# A minibinder against a cyanobacterial response regulator receiver protein

The binder covered a surface of the target built from two helical stretches, a short strand and adjoining loops. Aromatic and aliphatic side chains lay across much of it, with a histidine and arginines toward one end and glutamates toward the other. The target was a response regulator receiver protein from Cyanophyceae, possibly a single domain of it, and the binder was a helical protein of 68 residues.

Target sequence: MNYQKEKFTLLIANDDEDTRFLVKEALKEVRLAITSEFVENGEQVLDYLYRRGQYLGSSNWHQPDLILLDLNMPRLDGRETLTSIRSDPHLQQIPVVILTTSHRRGDILLCYRLGANSFISKPVTFEGLLEVMKTLCEYWFEIVSLPPDM

Starting binder sequence: SPEEAAEKFLRLQFKTYDQSVKEYGSSEEEALEDFEAVIKKNPGLTTTLKKSPEELKEMFKKFLKENQ

Folding the sequences together gives this model.
Amino acid sequence: MNYQKEKFTLLIANDDEDTRFLVKEALKEVRLAITSEFVENGEQVLDYLYRRGQYLGSSNWHQPDLILLDLNMPRLDGRETLTSIRSDPHLQQIPVVILTTSHRRGDILLCYRLGANSFISKPVTFEGLLEVMKTLCEYWFEIVSLPPDM
Amino acid sequence: SPEEAAEKFLRLQFKTYDQSVKEYGSSEEEALEDFEAVIKKNPGLTTTLKKSPEELKEMFKKFLKENQ
């Protein structure tokens, strides 16, 4: 039996409806088989990761291979969410990429100190967002997650 | 190719720091220092590209000069 991963699970946390729509559209252009789940705040991220609340008993649940996390969200923001993920030994290995509108040095430094794998300033154009999504998926699913084929 | 994917990811990191330098006045020296976090959190960059951390920083310095 082949050990190749059939699908990669991407969890996207962003409270902006337009951003979630554009990411959904960009993912249609990515050639990899990606299962995506969209949440609107940090509480929903944690509910998903712990399979609680609305995700209790979900039959299609998969642990994310990558989390795209916005910083500014209601209820539990991205900084608090990242801190919670990194504090749990069962979750701390999940790659987390911050995808947010800020490119302030202070925000970048804080996110890396909190344990982010990367910080990417969200482009304002669809073409830019498509480039970001293709790059992230190619890197994380082809290099970090896929078996070497050479 | 794995090298191509890793290089695209690396350049995406370059762009984020370049924006920080240009719009918020971080110095090139500060950006290079801060870039160390990218290397530490993404060890696949050095192994896949077969480049040392110092070589990756030199690529970033070159990028900053070319996009001034």

All structures and binding outcomes here came from computation, and none was measured. Each trial altered the working design, the best so far, and was compared with it. Residues numbered up to 68 below belong to the binder, and those with higher numbers to the target.

## Trial 1: Q to S at position 19, E to R at position 23

With serine at 19 and arginine at 23, the design ranked far lower. Both positions lay on the binder's first helix, facing the target's H103. S19 still rested against that histidine, but R23 lost the hydrogen bond and packing that E23 had provided. A positive charge may also have suited this loop poorly, since R104 and R105 follow H103. Both replacements were dropped.

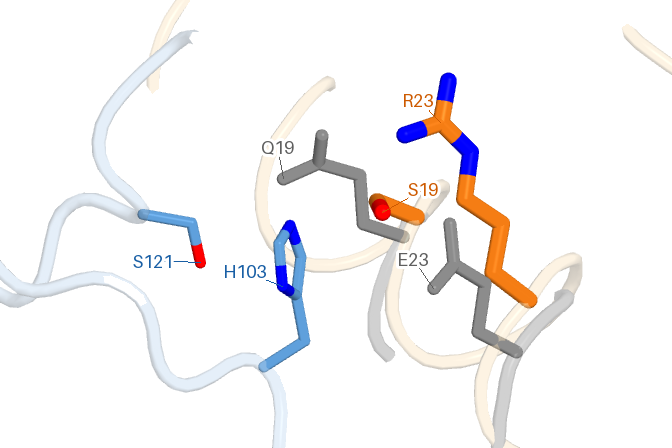
Q to S at position 19 and E to R at position 23 near target H103 and S121, with old side chains gray, new ones orange and target residues blue. The close-ups each come from a single predicted structure, whose polar contacts are dashed; the description keeps to bonds found in a majority of the models.

## Trial 2: E to Q at position 23, Y to W at position 24, E to R at position 30

Glutamine, tryptophan and arginine at these positions were together predicted to impair binding severely. Q23 let go of the target's H103, while W24 kept H103 and traded R104 for S121. On the second helix, R30 lost the salt bridge from E30 to R105. Charge reversal beside an arginine was a plausible cause, though it was not tested alone. The working design stayed unchanged.

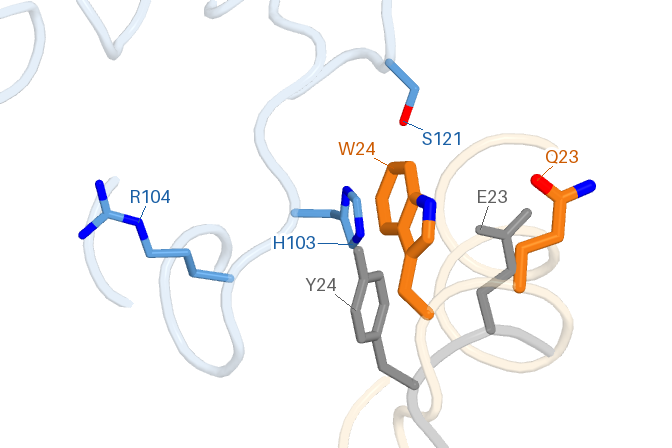
Y to W at position 24 and E to Q at position 23, with target H103, R104 and S121.

## Trial 3: E to S at position 30

Serine at 30 left predicted affinity about the same. It replaced the salt bridge to the target's R105 with a hydrogen bond, and the binder's E33 formed a salt bridge to that arginine instead. A neighboring acid could apparently cover for the lost charge. E30 was retained.

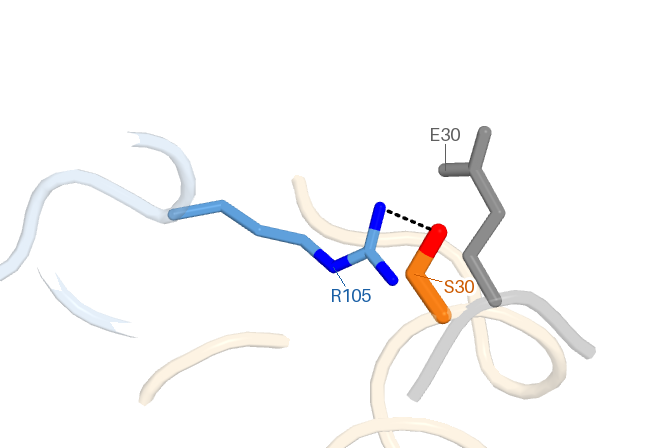
E to S at position 30, with target R105.

## Trial 4: T to I at position 48

Isoleucine at 48 was predicted to improve binding. On the third helix, threonine had only grazed the target's I143, whereas isoleucine made light contact with both I143 and Y139. A larger, nonpolar side chain probably suited this hydrophobic patch, although such faint contacts explained the gain only partly. I48 entered the working design.

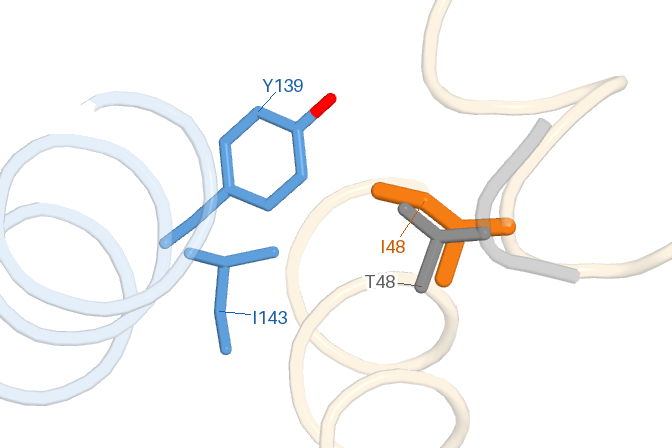
T to I at position 48, with target Y139 and I143.

## Trial 5: Q to K at position 19

The design with lysine at 19 ranked about level with the working design. Glutamine had lain against the target's H103 and hydrogen-bonded to S121, while lysine held no lasting contact. Those interactions seemed to contribute little, or were offset by shifts elsewhere, including a salt bridge from the binder's K8 to E138. Q19 stayed.

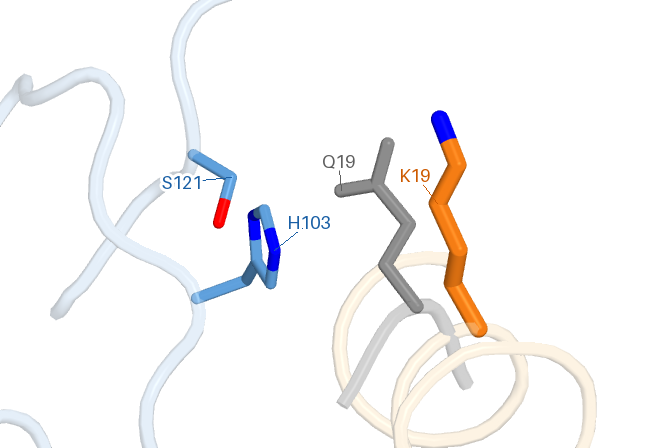
Q to K at position 19, with target H103 and S121.

## Trial 6: V to L at position 38, G to Q at position 44

Predicted affinity increased with leucine at 38 and glutamine at 44. On the second helix, L38 met the target's Y112 as valine had, but with a larger nonpolar side chain. On the third, Q44 hydrogen-bonded to Y139, which glycine had merely brushed. The binder's Y17 also gained packing and a hydrogen bond with Y112, while several contacts with H103 lapsed. Better engagement of the two target tyrosines may have explained the gain. Both replacements were carried forward, their separate effects unknown.

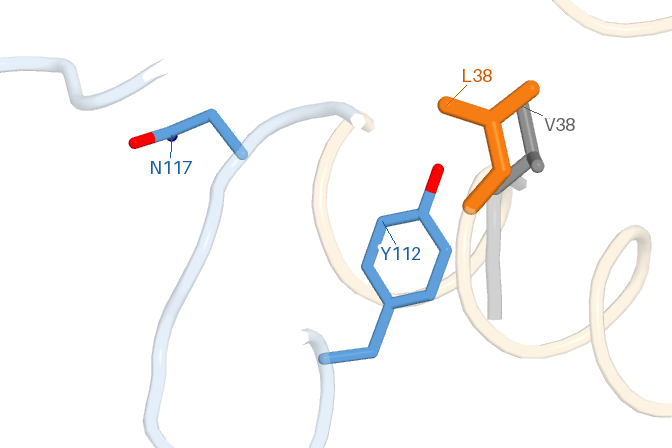
V to L at position 38, with target Y112 and N117.

## Trial 7: Q to Y at position 19, S to T at position 20

Tyrosine at 19 with threonine at 20 was expected to hurt considerably. Y19 leaned on the target's H103 and gave up glutamine's hydrogen bond to S121. T20 lost serine's hydrogen bond to H103 and only skimmed H103 and I108. Since lysine had been tolerated at 19 without the S121 bond, crowding by the ring or by threonine's extra methyl group seemed the likelier cause. Neither was kept.

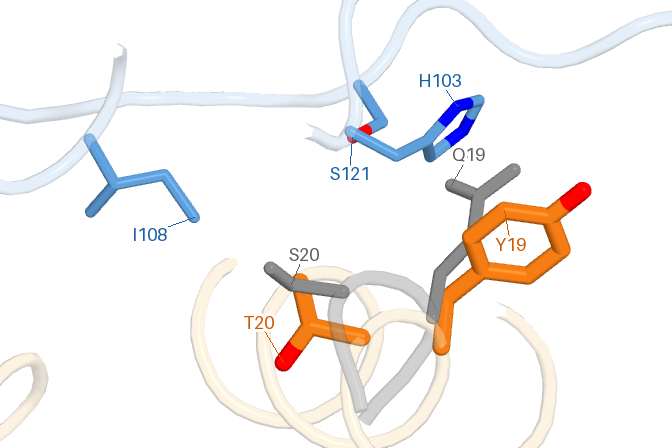
S to T at position 20 and Q to Y at position 19, with target H103, I108 and S121.

## Trial 8: Q to Y at position 13, N to F at position 42

Tyrosine at 13 and phenylalanine at 42 brought a large decrease in predicted affinity. Q13, on the first helix, had sat loosely among the target's Y112, S118, F119 and I120; tyrosine engaged only Y112. In a binder loop, F42 lay against Y112 and N117 but lost asparagine's hydrogen bond to the N117 backbone. The binder's Y17 lost its hold on Y112, suggesting that the new rings competed with it for room. The pair was discarded.

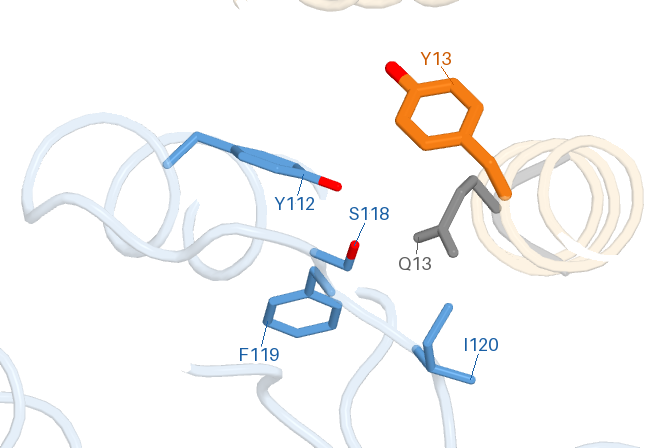
Q to Y at position 13, with target Y112, S118, F119 and I120.

## Trial 9: Q to K at position 19

Lysine at 19, now tried in the design carrying L38 and Q44, was again expected neither to help nor to hurt. Glutamine's hydrogen bond to the target's S121 gave way to a glancing contact, further evidence that this bond was dispensable. The working design kept Q19.

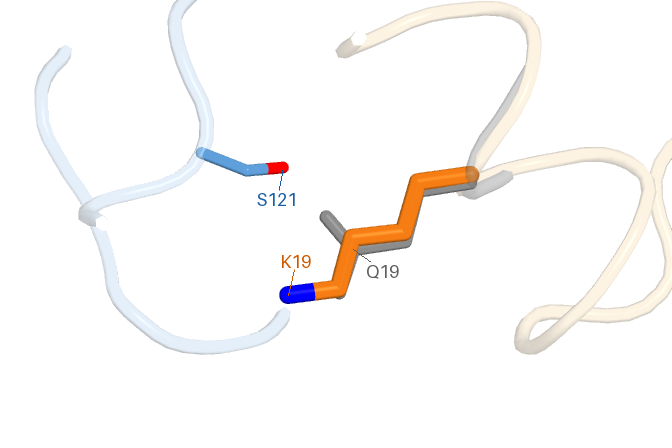
Q to K at position 19, with target S121.

## Trial 10: Q to A at position 13

Alanine at 13 ranked far lower. It retained faint contact with the target's S118 and F119 but no longer reached Y112 or I120. Glutamine's own contacts had been light, so they did not fully explain a loss this large. Its length and amide may have fitted the space beside the strand, where it had hydrogen-bonded to Y112 and S118 in the starting design. Q13 remained.

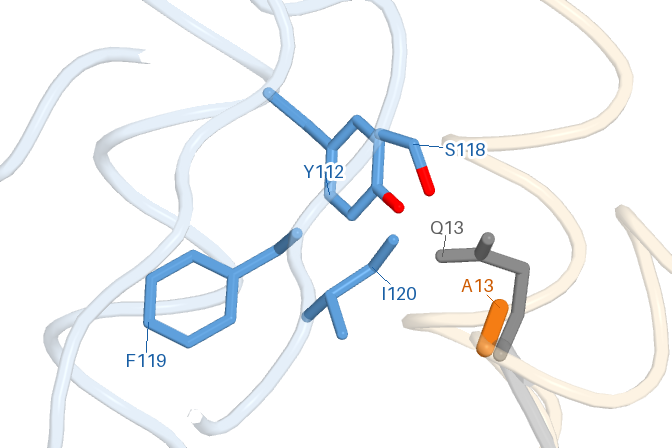
Q to A at position 13, with target Y112, S118, F119 and I120.

## Trial 11: F to V at position 9

Valine at 9 was predicted to impair binding greatly. From the first helix, phenylalanine had reached the target's S118, L136, Y139 and W140. Valine met only T135 and Y139, probably leaving a largely hydrophobic pocket underfilled. Its branching next to the backbone is also less favorable in a helix. F9 was preserved.

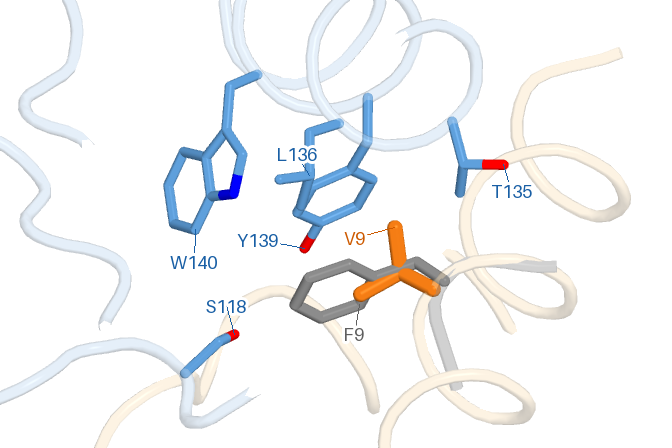
F to V at position 9, with target S118, T135, L136, Y139 and W140.

## Trial 12: A to E at position 6, I to Q at position 48

Predicted affinity decreased sharply with glutamate at 6 and glutamine at 48. E6, on the first helix, kept alanine's contact with the target's Y139 and extended to I143, while Q48 touched I143 more weakly than isoleucine had. Both brought polar groups onto a hydrophobic patch, where shedding water was probably costly. Neither was adopted.

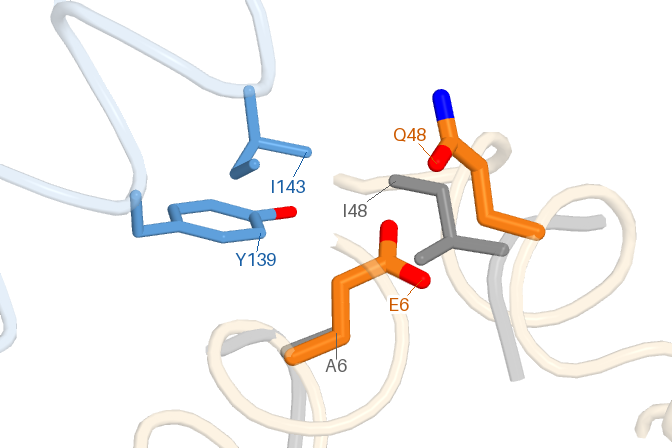
A to E at position 6 and I to Q at position 48, with target Y139 and I143.

## Trial 13: A to E at position 5, A to S at position 37, Q to A at position 44

The combination of glutamate, serine and alanine ranked lower. E5 preserved contact with the target's E138 and I143 but placed a negative charge beside E138. S37 still lay against Y112, and A44 lost the hydrogen bond to Y139. Repulsion and the missing bond could each have contributed. All three were set aside.

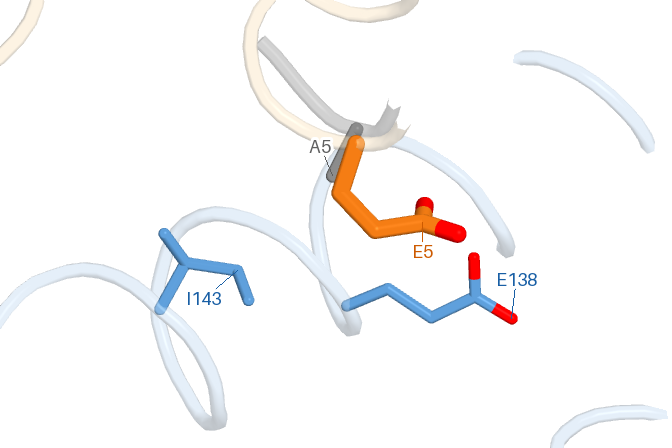
A to E at position 5, with target E138 and I143.

## Trial 14: T to S at position 16, Y to E at position 24

Serine at 16 and glutamate at 24, both on the first helix, were expected to hurt. S16 kept threonine's hydrogen bond to the backbone of the target's S121 but, lacking the methyl group, lost contact with F119 and I120. E24 lay against H103 and R104, where tyrosine had covered S102 and H103. Reduced nonpolar contact was a reasonable explanation, and the working design was unchanged.

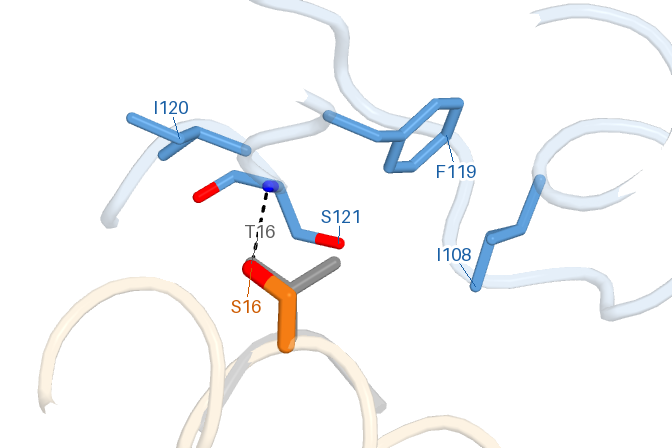
T to S at position 16, with target I108, F119, I120 and S121.

## Trial 15: S to D at position 26, D to L at position 34, K to N at position 41

With aspartate at 26, leucine at 34 and asparagine at 41, the design ranked higher. D26, in a loop, settled against the target's R105, which serine had scarcely reached. On the second helix, L34 gave up aspartate's hydrogen bond to the L109 backbone and nestled against R105, I108 and L109.

K41 had carried a positive charge close to the target's R86. N41 removed it and hydrogen-bonded to the backbones of Y112 and A116, while its own backbone bonded to N117. Each replacement plausibly matched its surroundings better, but none could be credited alone. All three were carried forward.

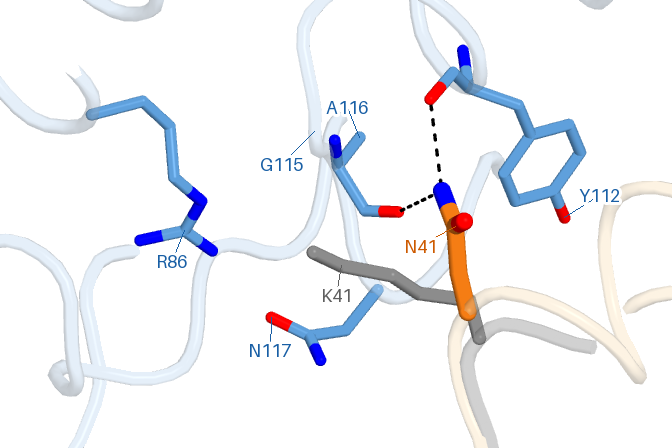
K to N at position 41, with target R86, Y112, G115, A116 and N117.

## Trial 16: E to Q at position 23

Glutamine at 23 made no appreciable difference to predicted affinity. It reproduced glutamate's hydrogen bond and packing with the target's H103, so the negative charge appeared unnecessary here. This also suggested that the other replacements accounted for the loss in trial 2, although the surrounding design had since changed. E23 was kept.

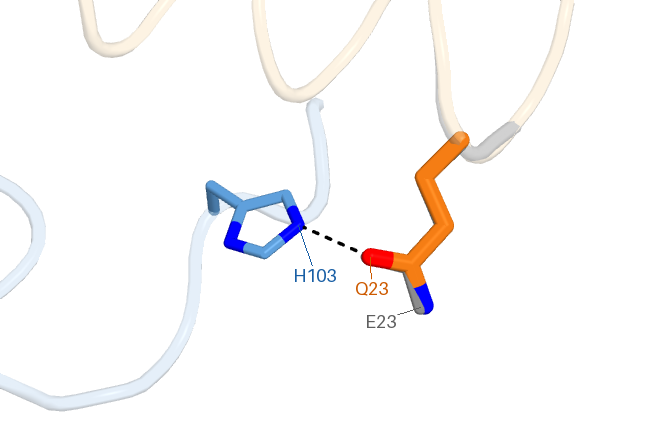
E to Q at position 23, with target H103.

## Trial 17: F to I at position 9, E to I at position 30, E to I at position 33

Isoleucine at all three positions ranked far lower. I9 contacted the target's T135, L136 and Y139 but, like valine, missed S118 and W140. I30 stayed against R105, I33 made no stable contact, and both salt bridges to that arginine vanished, although the binder's D26 formed one. Given the earlier valine result, the missing ring probably mattered, perhaps along with the lost acids. The replacements were not kept.

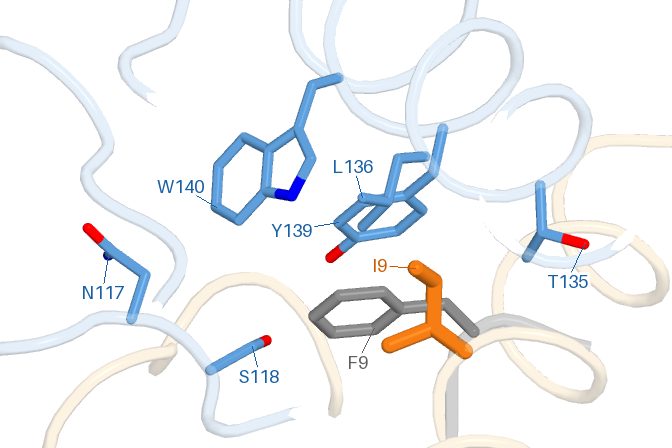
F to I at position 9, with target N117, S118, T135, L136, Y139 and W140.

## The final design

The best design overall came from trial 15. It combined I48 from trial 4, L38 and Q44 from trial 6, and D26, L34 and N41. It ranked far higher than the starting design, and its interface was predicted with confidence.

Final binder sequence: SPEEAAEKFLRLQFKTYDQSVKEYGDSEEEALELFEALIKNNPQLTTILKKSPEELKEMFKKFLKENQ

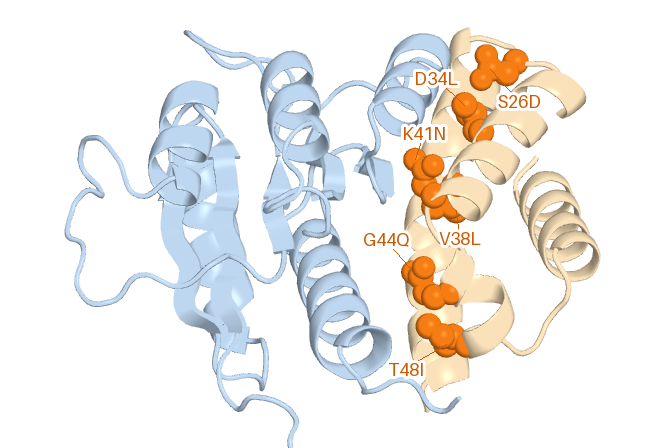
The final complex, with the target pale blue, the binder pale orange and side chains that differ from the start as orange spheres.

## What this target wants from a binder

The predictions favored phenylalanine at binder position 9, reaching the target's L136, Y139 and W140, glutamine at 13 beside the strand, and isoleucine at 48 against Y139 and I143. Single replacements supported each of these choices.

Evidence from combined replacements favored nonpolar side chains on the target's hydrophobic surfaces: alanine at binder positions 5 and 6, and leucine at 34 and 38 around I108, L109 and Y112. It also favored hydrogen-bonding side chains, with threonine at 16, serine at 20 and asparagine at 41 and 42 meeting the target's backbone, and glutamine at 44 meeting Y139. Near the target's H103 and R105, the best design held tyrosine at 24 and acids at 26, 30 and 33. There was some latitude, as lysine at 19, glutamine at 23 and serine at 30 were each tolerated.

The predictions argued against shrinking binder residue 9 or 13. More tentatively, they disfavored added bulk at 13, 19, 20 and 42, polar groups at 6 and 48, and like charges facing the target's R86, R105 or E138.